The target was a YHS domain-containing protein, with this sequence: MNTPICPTCGCSLVRLGIKKENSIDYIQDNSEYRFCCDGCLDIFKMDPGKYLKEISNLAVCPVCLREKPIELTTKIEHEGIAYHFCRCPYCEDQFTKKPVYYIKRLAGEEIENVSNKMC

The starting design was a helical minibinder of 70 residues: SALERLRERMIRSVLLQDLEQTLALLRNGHISRAEFDADIDYEERRVARNANVRGDYFAIVEEIRRRGLQ

Modelled complex:
């Protein structure tokens, strides 16, 4: 399950609160990419490979929604799927208690309001 | 423009959140100094990628680095 990350700024659209209908879509090489704004799309177009390479190793913590390189995360497997965490023990604990909730939220599904200030 | 200012406030908020989290993780013993430095270096690269980021964002990164030495 992939949460969309704006390739230019490196922030997940879920964390920015940008719904699919409000994102900027762009298709390149039969792949669809989503951006937080037109400015990021314009910057991306000047060197797409650079930005795609830089986000290729990013993971998003299911609880706090922080994006960071995978090598700077901890991994927990749930039902055969790897999820990557910010290294905050609270986030790992919260995920273990309600994994389906956080998986759906990471995917951008509408759910109850959530505060991310616990870390 | 109003849209650009909103976008910058969102990016600034994200940057502050992430830098504060990294400092808290170091101070609570959840990450090493090396992991702290790597997190901060990544955040600096993320800021540098965005051509319309204001110079005070780099000052925020440097302030968190300084606090990490304390």
């Amino acid at each position: 399950m992939n949460t969309p990350i704006c390739p230019t700024c490196g922030c997940s659209l879920v964390r920015l609160g940008i719904k699919k209908e409000n994102s900027i879509d762009y298709i390149q090489d039969n792949s669809e990419y989503r951006f937080c704004c037109d400015g990021c799309l314009d910057i991306f177009k000047m060197d797409p490979g650079k930005y795609l390479k830089e986000i290729s190793n990013l993971a998003v913590c299911p609880v706090c929604l922080r994006e960071k390189p995978i090598e700077l995360t901890t991994k927990i497997e749930h039902e055969g799927i790897a999820y990557h965490f910010c290294r905050c023990p609270y986030c790992e604990d919260q995920f273990t208690k309600k994994p389906v909730y956080y998986i759906k939220r990471l995917a951008g599904e509408e759910i109850e309001n959530v505060s991310n200030k616990m870390c | 423009s109003a849209l650009e200012r909103l976008r910058e406030r969102m990016i600034r908020s994200v940057l502050l959140q992430d830098l504060e989290q990294t400092l808290a993780l170091l101070r609570n013993g959840h990450i090493s100094r090396a992991e702290f430095d790597a997190d901060i270096d990544y955040e600096e690269r993320r800021v540098a990628r965005n051509a319309n980021v204001r110079g005070d964002y780099f000052a925020i990164v440097e302030e968190i680095r300084r606090r990490g030495l304390q």

The site combined cysteine-rich target loops, including those around Cys9 and Cys86, with charged helical residues such as Arg15, Glu54, Arg66, Glu67 and Lys68. The target's Leu16, Leu58, Pro69 and Leu72 offered nonpolar surface, and the binder faced the site mainly with its first two helices. All structures and binding outcomes described here were computed, and none was measured.

## Round 1: Ile31 and Glu35

With alanine in place of Ile31 and glutamine in place of Glu35, the design was predicted to be a superior binder. Both original residues had rested against the target's Arg87, the isoleucine from a loop and the glutamate from helix 2, where it also formed a salt bridge. The small alanine made no lasting contact, while glutamine kept the packing without the charge. Elsewhere, the binder's Arg45 gained a salt bridge to the target's Glu54. That pairing may have outweighed the losses, but neither substitution could be credited alone. Both were carried forward.

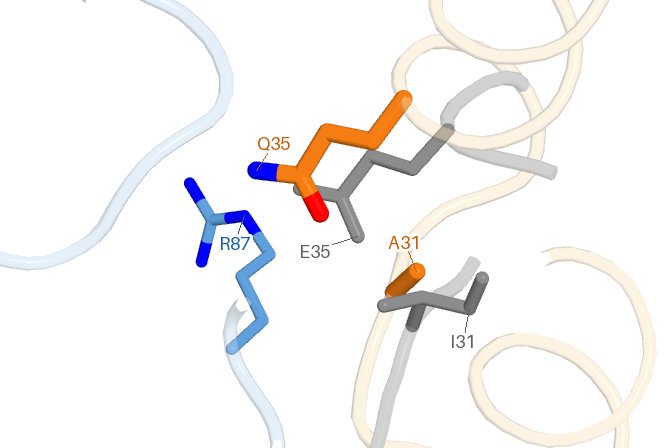
Alanine in place of Ile31 and glutamine in place of Glu35 beside the target's Arg87, with old side chains gray, new ones orange and target residues blue. Throughout, dashed lines are the polar contacts of just the one model drawn; the text goes by what most predictions agree on, which may be fewer bonds.

## Round 2: Tyr42 and Arg46

For leucine in place of Tyr42 and phenylalanine in place of Arg46, the prediction was, in short, far worse than for the best design so far. On helix 2, the tyrosine had lain against the target's Leu58, Lys68 and Pro69. The arginine had hydrogen-bonded to the backbone of the target's Gly10 and paired with its Glu67. The variant could not be placed reliably, so its contacts were unknown. Losing the tyrosine ring, putting a nonpolar ring among polar partners, or both could have been responsible.

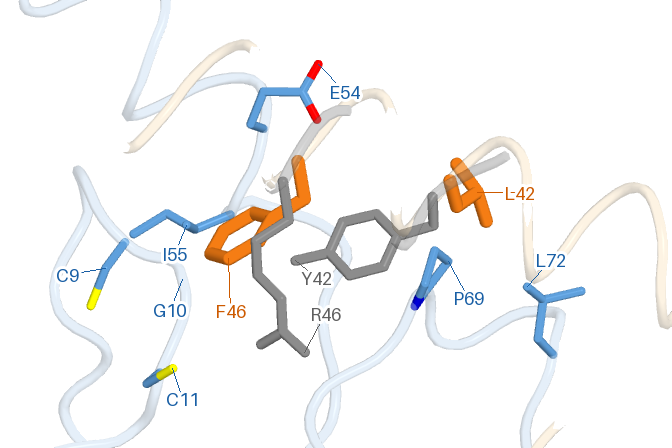
Leucine in place of Tyr42 and phenylalanine in place of Arg46, overlaid on the earlier pose near the target's Cys9, Gly10, Glu54 and Pro69.

## Round 3: Tyr42

As for phenylalanine in place of Tyr42, the variant was modelled to bind much like the best design so far. The new ring covered the same target residues, Leu58, Lys68 and Pro69, suggesting that the tyrosine hydroxyl added little. The substitution was not kept.

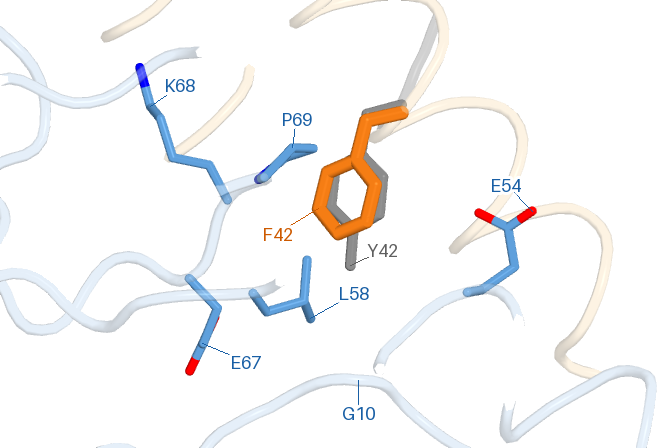
Phenylalanine in place of Tyr42, with the target's Leu58, Lys68 and Pro69.

## Round 4: Tyr57

With leucine in place of Tyr57, the binder ranked above the best design so far in predicted binding. Neither residue at this helix 3 position held a contact with the target. Elsewhere, the binder's Gln17 gained a hydrogen bond to the target's Arg15, and its Asn50 gained one to the backbone of the target's Cys9, while its Tyr42 left the target's Lys68. Leucine may have helped indirectly, by changing how the helices settled together. It was carried forward.

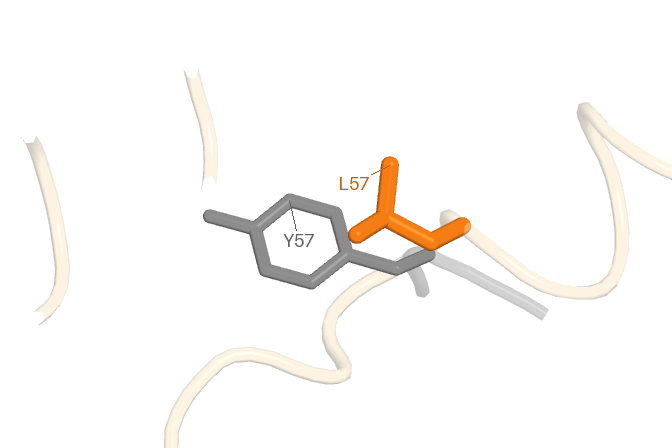
Leucine in place of Tyr57, with no target residue near enough to draw.

## Round 5: Leu6 and Gln21

Carrying histidine in place of both Leu6 and Gln21, the design was expected to be a weaker binder than the best so far. On helix 1, position 6 had no stable target contact before or after. Gln21 had hydrogen-bonded to the target's Arg66 and touched its Cys86, whereas histidine only leaned on them. The binder's Thr22 and Glu43 also lost their polar links to that arginine, so the stiffer ring may have disturbed the network around it.

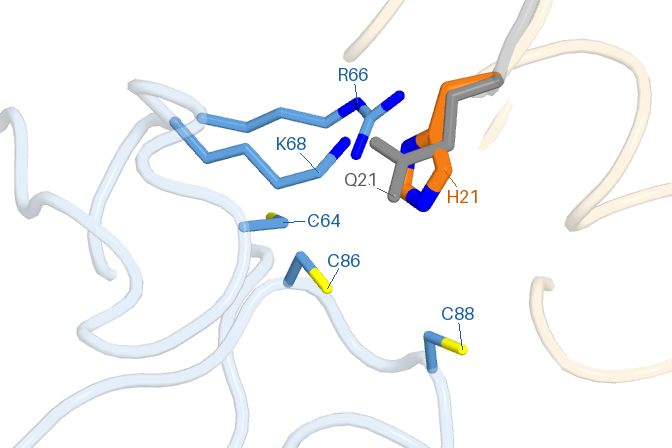
Histidine in place of Gln21, near the target's Arg66 and Cys86.

## Round 6: Gln21 and Ala31

In the mutant with histidine in place of Gln21 and isoleucine in place of Ala31, predicted binding was diminished. This time histidine kept the hydrogen bond to the target's Arg66, and the restored isoleucine again met the target's Arg87. However, the binder's Leu25 and Gln35 lost touch with Arg87, and its Gln17 lost the bond to the target's Arg15. Histidine was the change shared with round 5, but a missing hydrogen bond at position 21 could not explain both results.

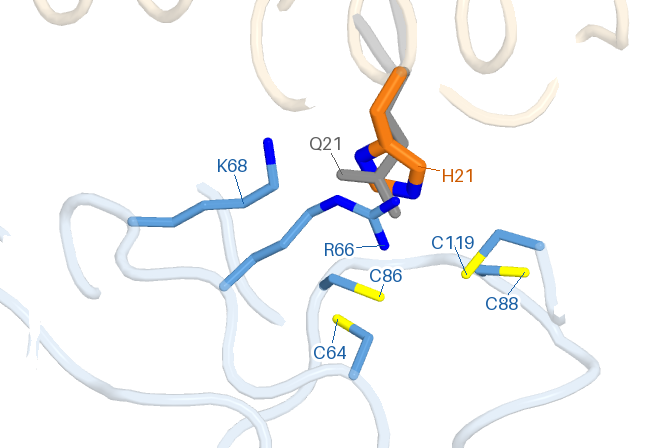
Histidine in place of Gln21, among the target's Arg66, Cys86 and Cys119.

## Round 7: Asp18 and Arg49

With glutamine in place of Asp18 and histidine in place of Arg49, the design was predicted to be a far inferior binder. Asp18, on helix 1, had formed a salt bridge with the target's Arg15. Arg49, on helix 2, had bonded to the backbone of the target's Thr8 and lain along its Tyr51 and Glu54. No dependable bound structure emerged. Removing the aspartate's charge and shortening the arginine's reach were both plausible causes.

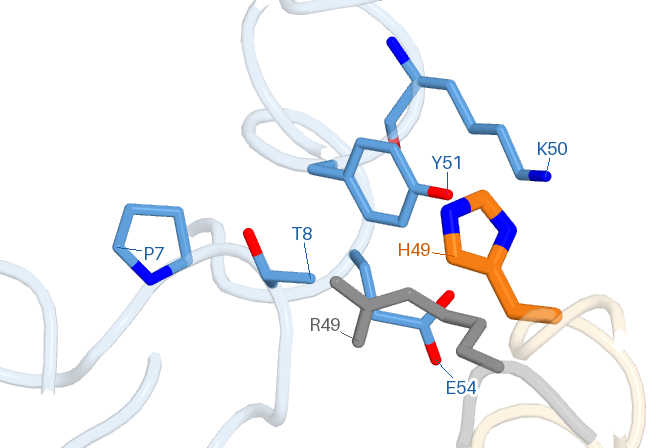
Histidine in place of Arg49, with the target's Thr8, Tyr51 and Glu54.

## Round 8: Met10 and Thr22

The computed verdict on phenylalanine in place of Met10 and tyrosine in place of Thr22 was much worse binding. Both sat on helix 1. Phenylalanine kept methionine's contact with the target's Leu16, but tyrosine traded threonine's hydrogen bond to the target's Arg66 for packing against its Lys68. The binder's Arg7 also lost hold of the target's Ile18 and Cys36. The added bulk may have shifted the helix, though the effects of the two rings could not be separated.

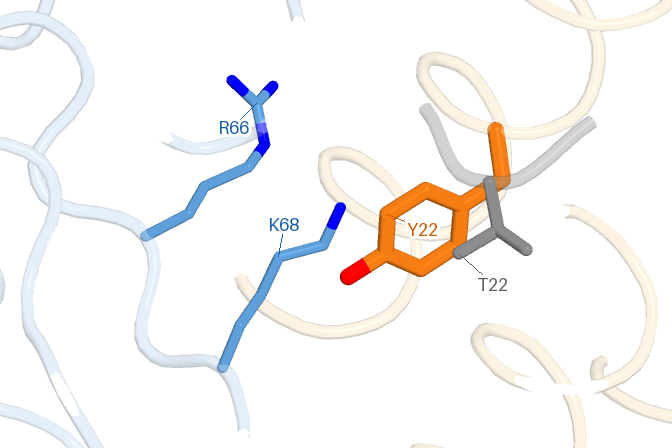
Tyrosine in place of Thr22, beside the target's Arg66 and Lys68.

## Round 9: Asp39 and Asn50

As for glutamate in place of Asp39 and leucine in place of Asn50, the variant was modelled to bind more loosely than the best design so far. On helix 2, the longer acid kept the salt bridge to the target's Lys68 and added one to its Arg66. In the following loop, leucine touched the target's Thr8, but its side chain could not replace asparagine's hydrogen bond to the backbone of the target's Cys9. The binder's Arg7 again lost its contacts. These losses may have outweighed the new charge pairing.

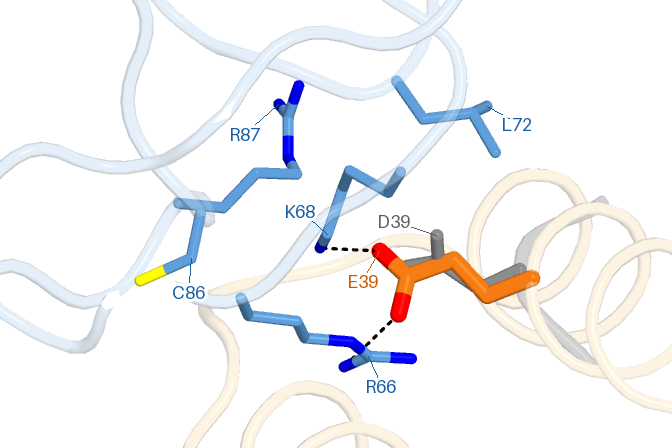
Glutamate in place of Asp39, near the target's Arg66, Lys68 and Leu72.

## Round 10: Asp18 and Gln21

With leucine in place of both Asp18 and Gln21, predicted binding ranked far below that of the best design so far. The original side chains had made polar bonds to the target's Arg15 and Arg66, and the variant's position on the target was uncertain. Leucine offers neither charge nor side-chain hydrogen bonds, so it probably suited these arginines poorly.

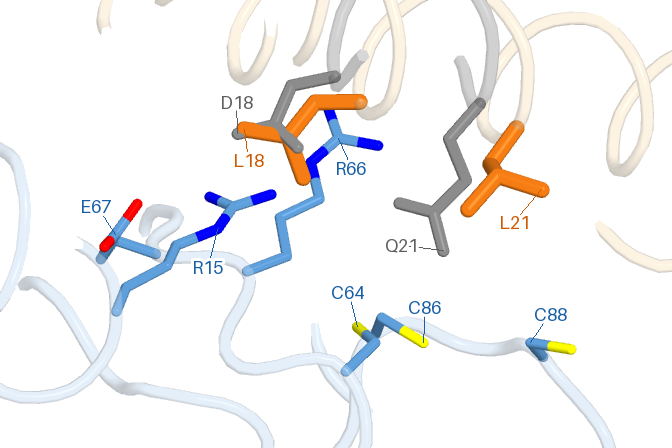
Leucine in place of Asp18 and Gln21, overlaid on the earlier pose near the target's Arg15, Arg66 and Cys86.

## Round 11: Leu6

Carrying only histidine in place of Leu6, the design was expected to bind about as well as the best so far, and the substitution was not kept. Neither residue engaged the target steadily. This pointed to the binder's His21 as the likely cause of the decline in round 5.

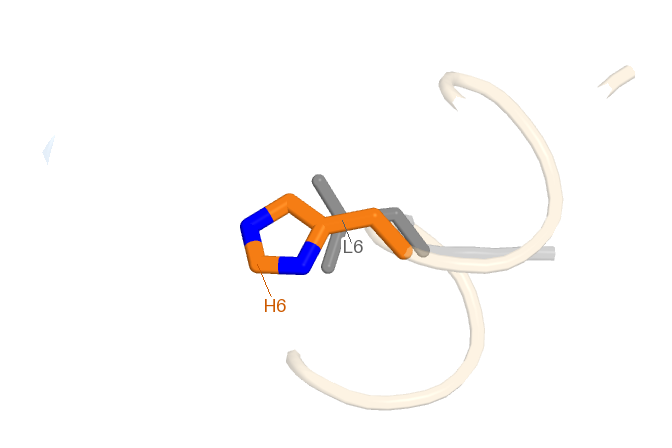
Histidine in place of Leu6, with no target residue close enough to show.

## Round 12: Ala2

In the mutant with serine in place of Ala2, predicted binding was preserved. This position at the start of helix 1 had no lasting target contact with or without the hydroxyl, and alanine stayed.

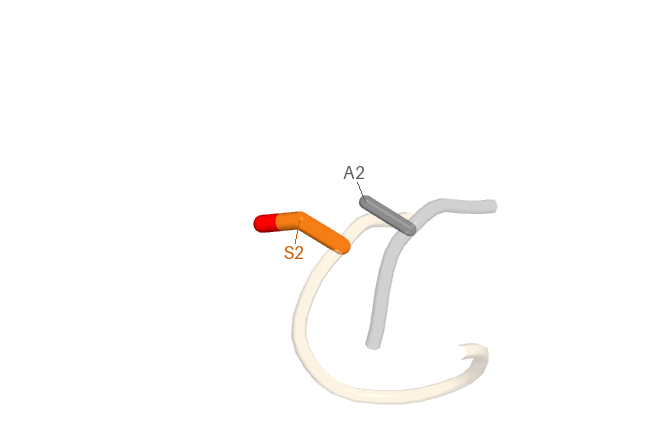
Serine in place of Ala2, with no target residue within drawing range.

## Round 13: Ser13

With asparagine in place of Ser13, the design was predicted to be a roughly equivalent binder. Although the position lay midway along helix 1, neither polar side chain found a consistent partner on the target. Serine was retained.

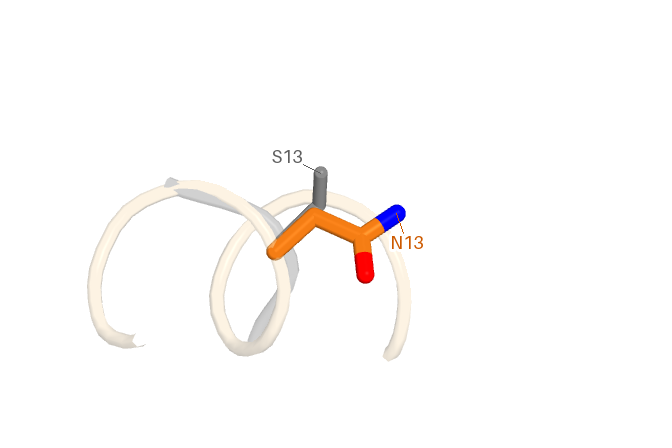
Asparagine in place of Ser13, with no target residue near enough to appear.

## Round 14: Arg46

In a word, the prediction for histidine in place of Arg46 was neutral. Histidine stayed against the target's Gly10 and moved the backbone hydrogen bond to its Cys9. The salt bridge to the target's Glu67 disappeared, but so did the close approach to its like-charged Arg15, and the two may have offset each other. Arginine was kept but appeared replaceable, so its loss alone was unlikely to explain round 2.

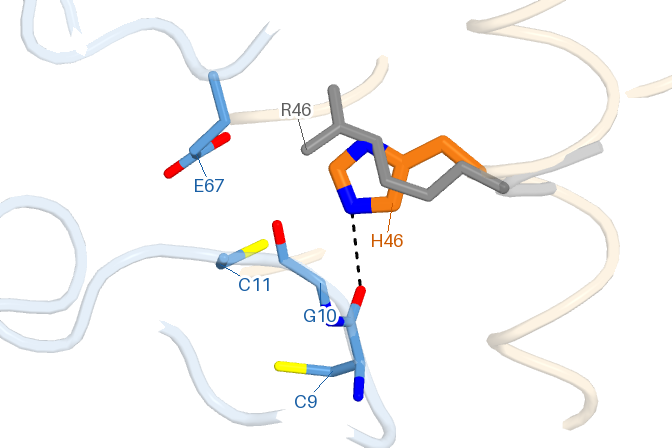
Histidine in place of Arg46, with the target's Cys9, Gly10 and Glu67.

## Round 15: Gln17

As for tyrosine in place of Gln17, the variant was modelled to bind about as tightly as the best design so far. The glutamine on helix 1 had hydrogen-bonded to the target's Arg15, which tyrosine only grazed. That bond therefore seemed to matter little, even though it had appeared with the improvement in round 4. Glutamine remained.

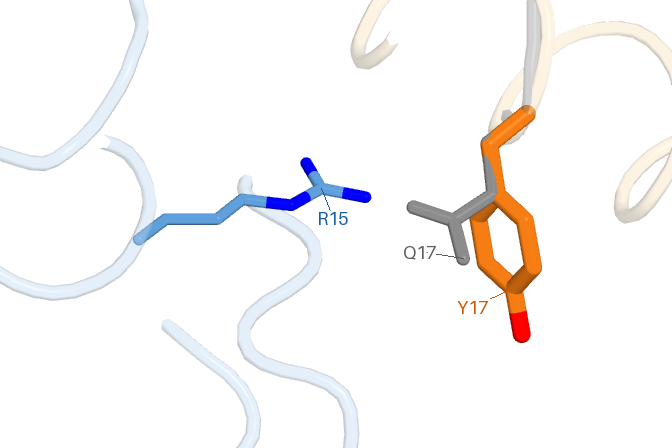
Tyrosine in place of Gln17, beside the target's Arg15.

## Round 16: Asp18 and Asn50

With glutamate in place of Asp18 and isoleucine in place of Asn50, the binder was computed to rank far below the best design so far. Glutamate kept the salt bridge to the target's Arg15 and still sat near its like-charged Glu67. Isoleucine lost the bond to the backbone of the target's Cys9 and merely brushed the surface. As in round 9, a nonpolar residue at position 50 was a suspect, but the contacts did not fully explain so large a drop.

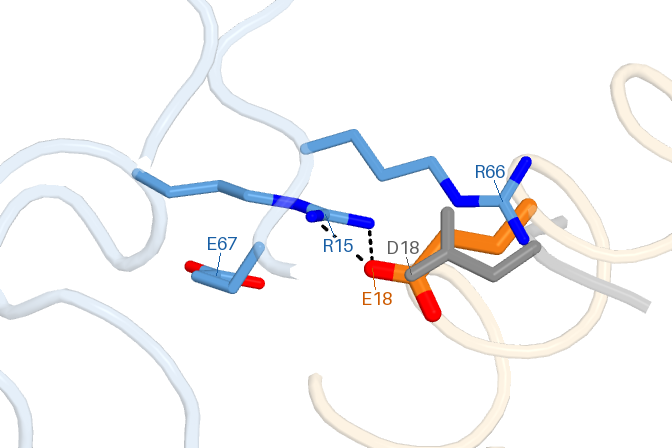
Glutamate in place of Asp18, among the target's Arg15, Arg66 and Glu67.

## Round 17: Leu25

Carrying alanine in place of Leu25, the design was expected to be a weaker binder than the best so far. From helix 1, leucine had covered the target's Arg87 and Cys88, while alanine held no contact. The binder's Gln21 also slipped away from the target's Cys86. A new salt bridge between the binder's Asp39 and the target's Arg87 apparently did not repay the lost packing.

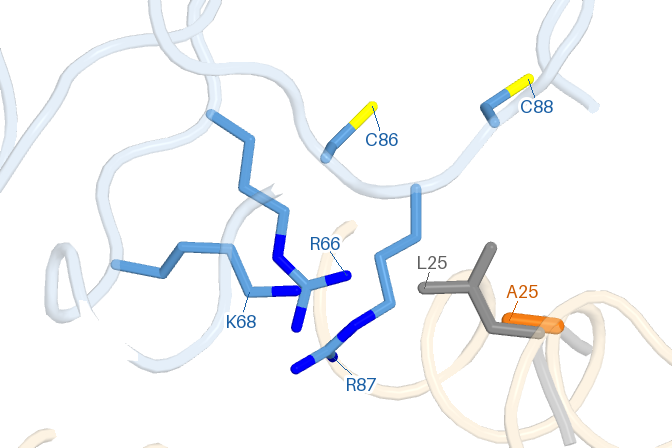
Alanine in place of Leu25, near the target's Cys86, Arg87 and Cys88.

## The resulting design and its lessons

The best design overall came from round 4 and had this sequence: SALERLRERMIRSVLLQDLEQTLALLRNGHASRAQFDADIDYEERRVARNANVRGDLFAIVEEIRRRGLQ

It carried alanine in place of Ile31, glutamine in place of Glu35 and leucine in place of Tyr57. It was predicted to bind far better than the start, and its interface was modelled with confidence.

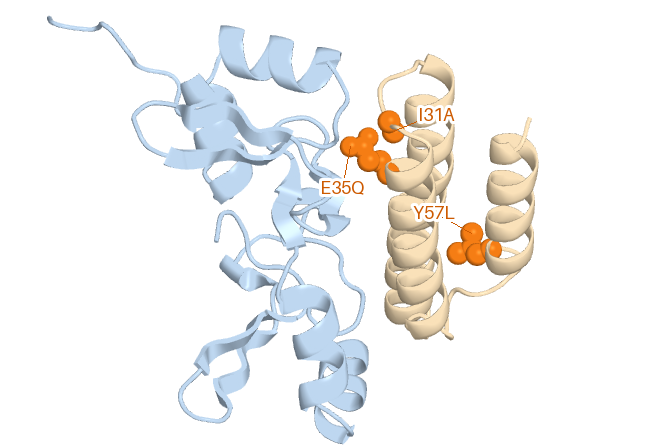
The whole final complex, with the target pale blue, the binder pale orange and side chains that differ from the start as orange spheres.

The predictions favored a polar center on binder helix 1, with a short acid at 18 facing the target's Arg15, and glutamine at 21 and threonine at 22 bonding to its Arg66. Beside them, they favored leucine's nonpolar bulk at 25. Further along the binder, the preferred design had aspartate at 39 for the target's Lys68, an aromatic ring at 42 over its Leu58 and Pro69, and hydrogen bonders at 46, 49 and 50 for its backbone from Thr8 to Gly10. Either arginine or histidine served at 46. The evidence for binder positions 18, 22, 39, 49 and 50 came only from paired substitutions and was less certain.

The predictions disfavored histidine at 21, alanine at 25, and variants that put nonpolar or bulky residues in place of the binder's polar anchors at 18, 21, 22, 46 or 50. They favored keeping that network intact while adjusting residues at the edge of the interface or away from it.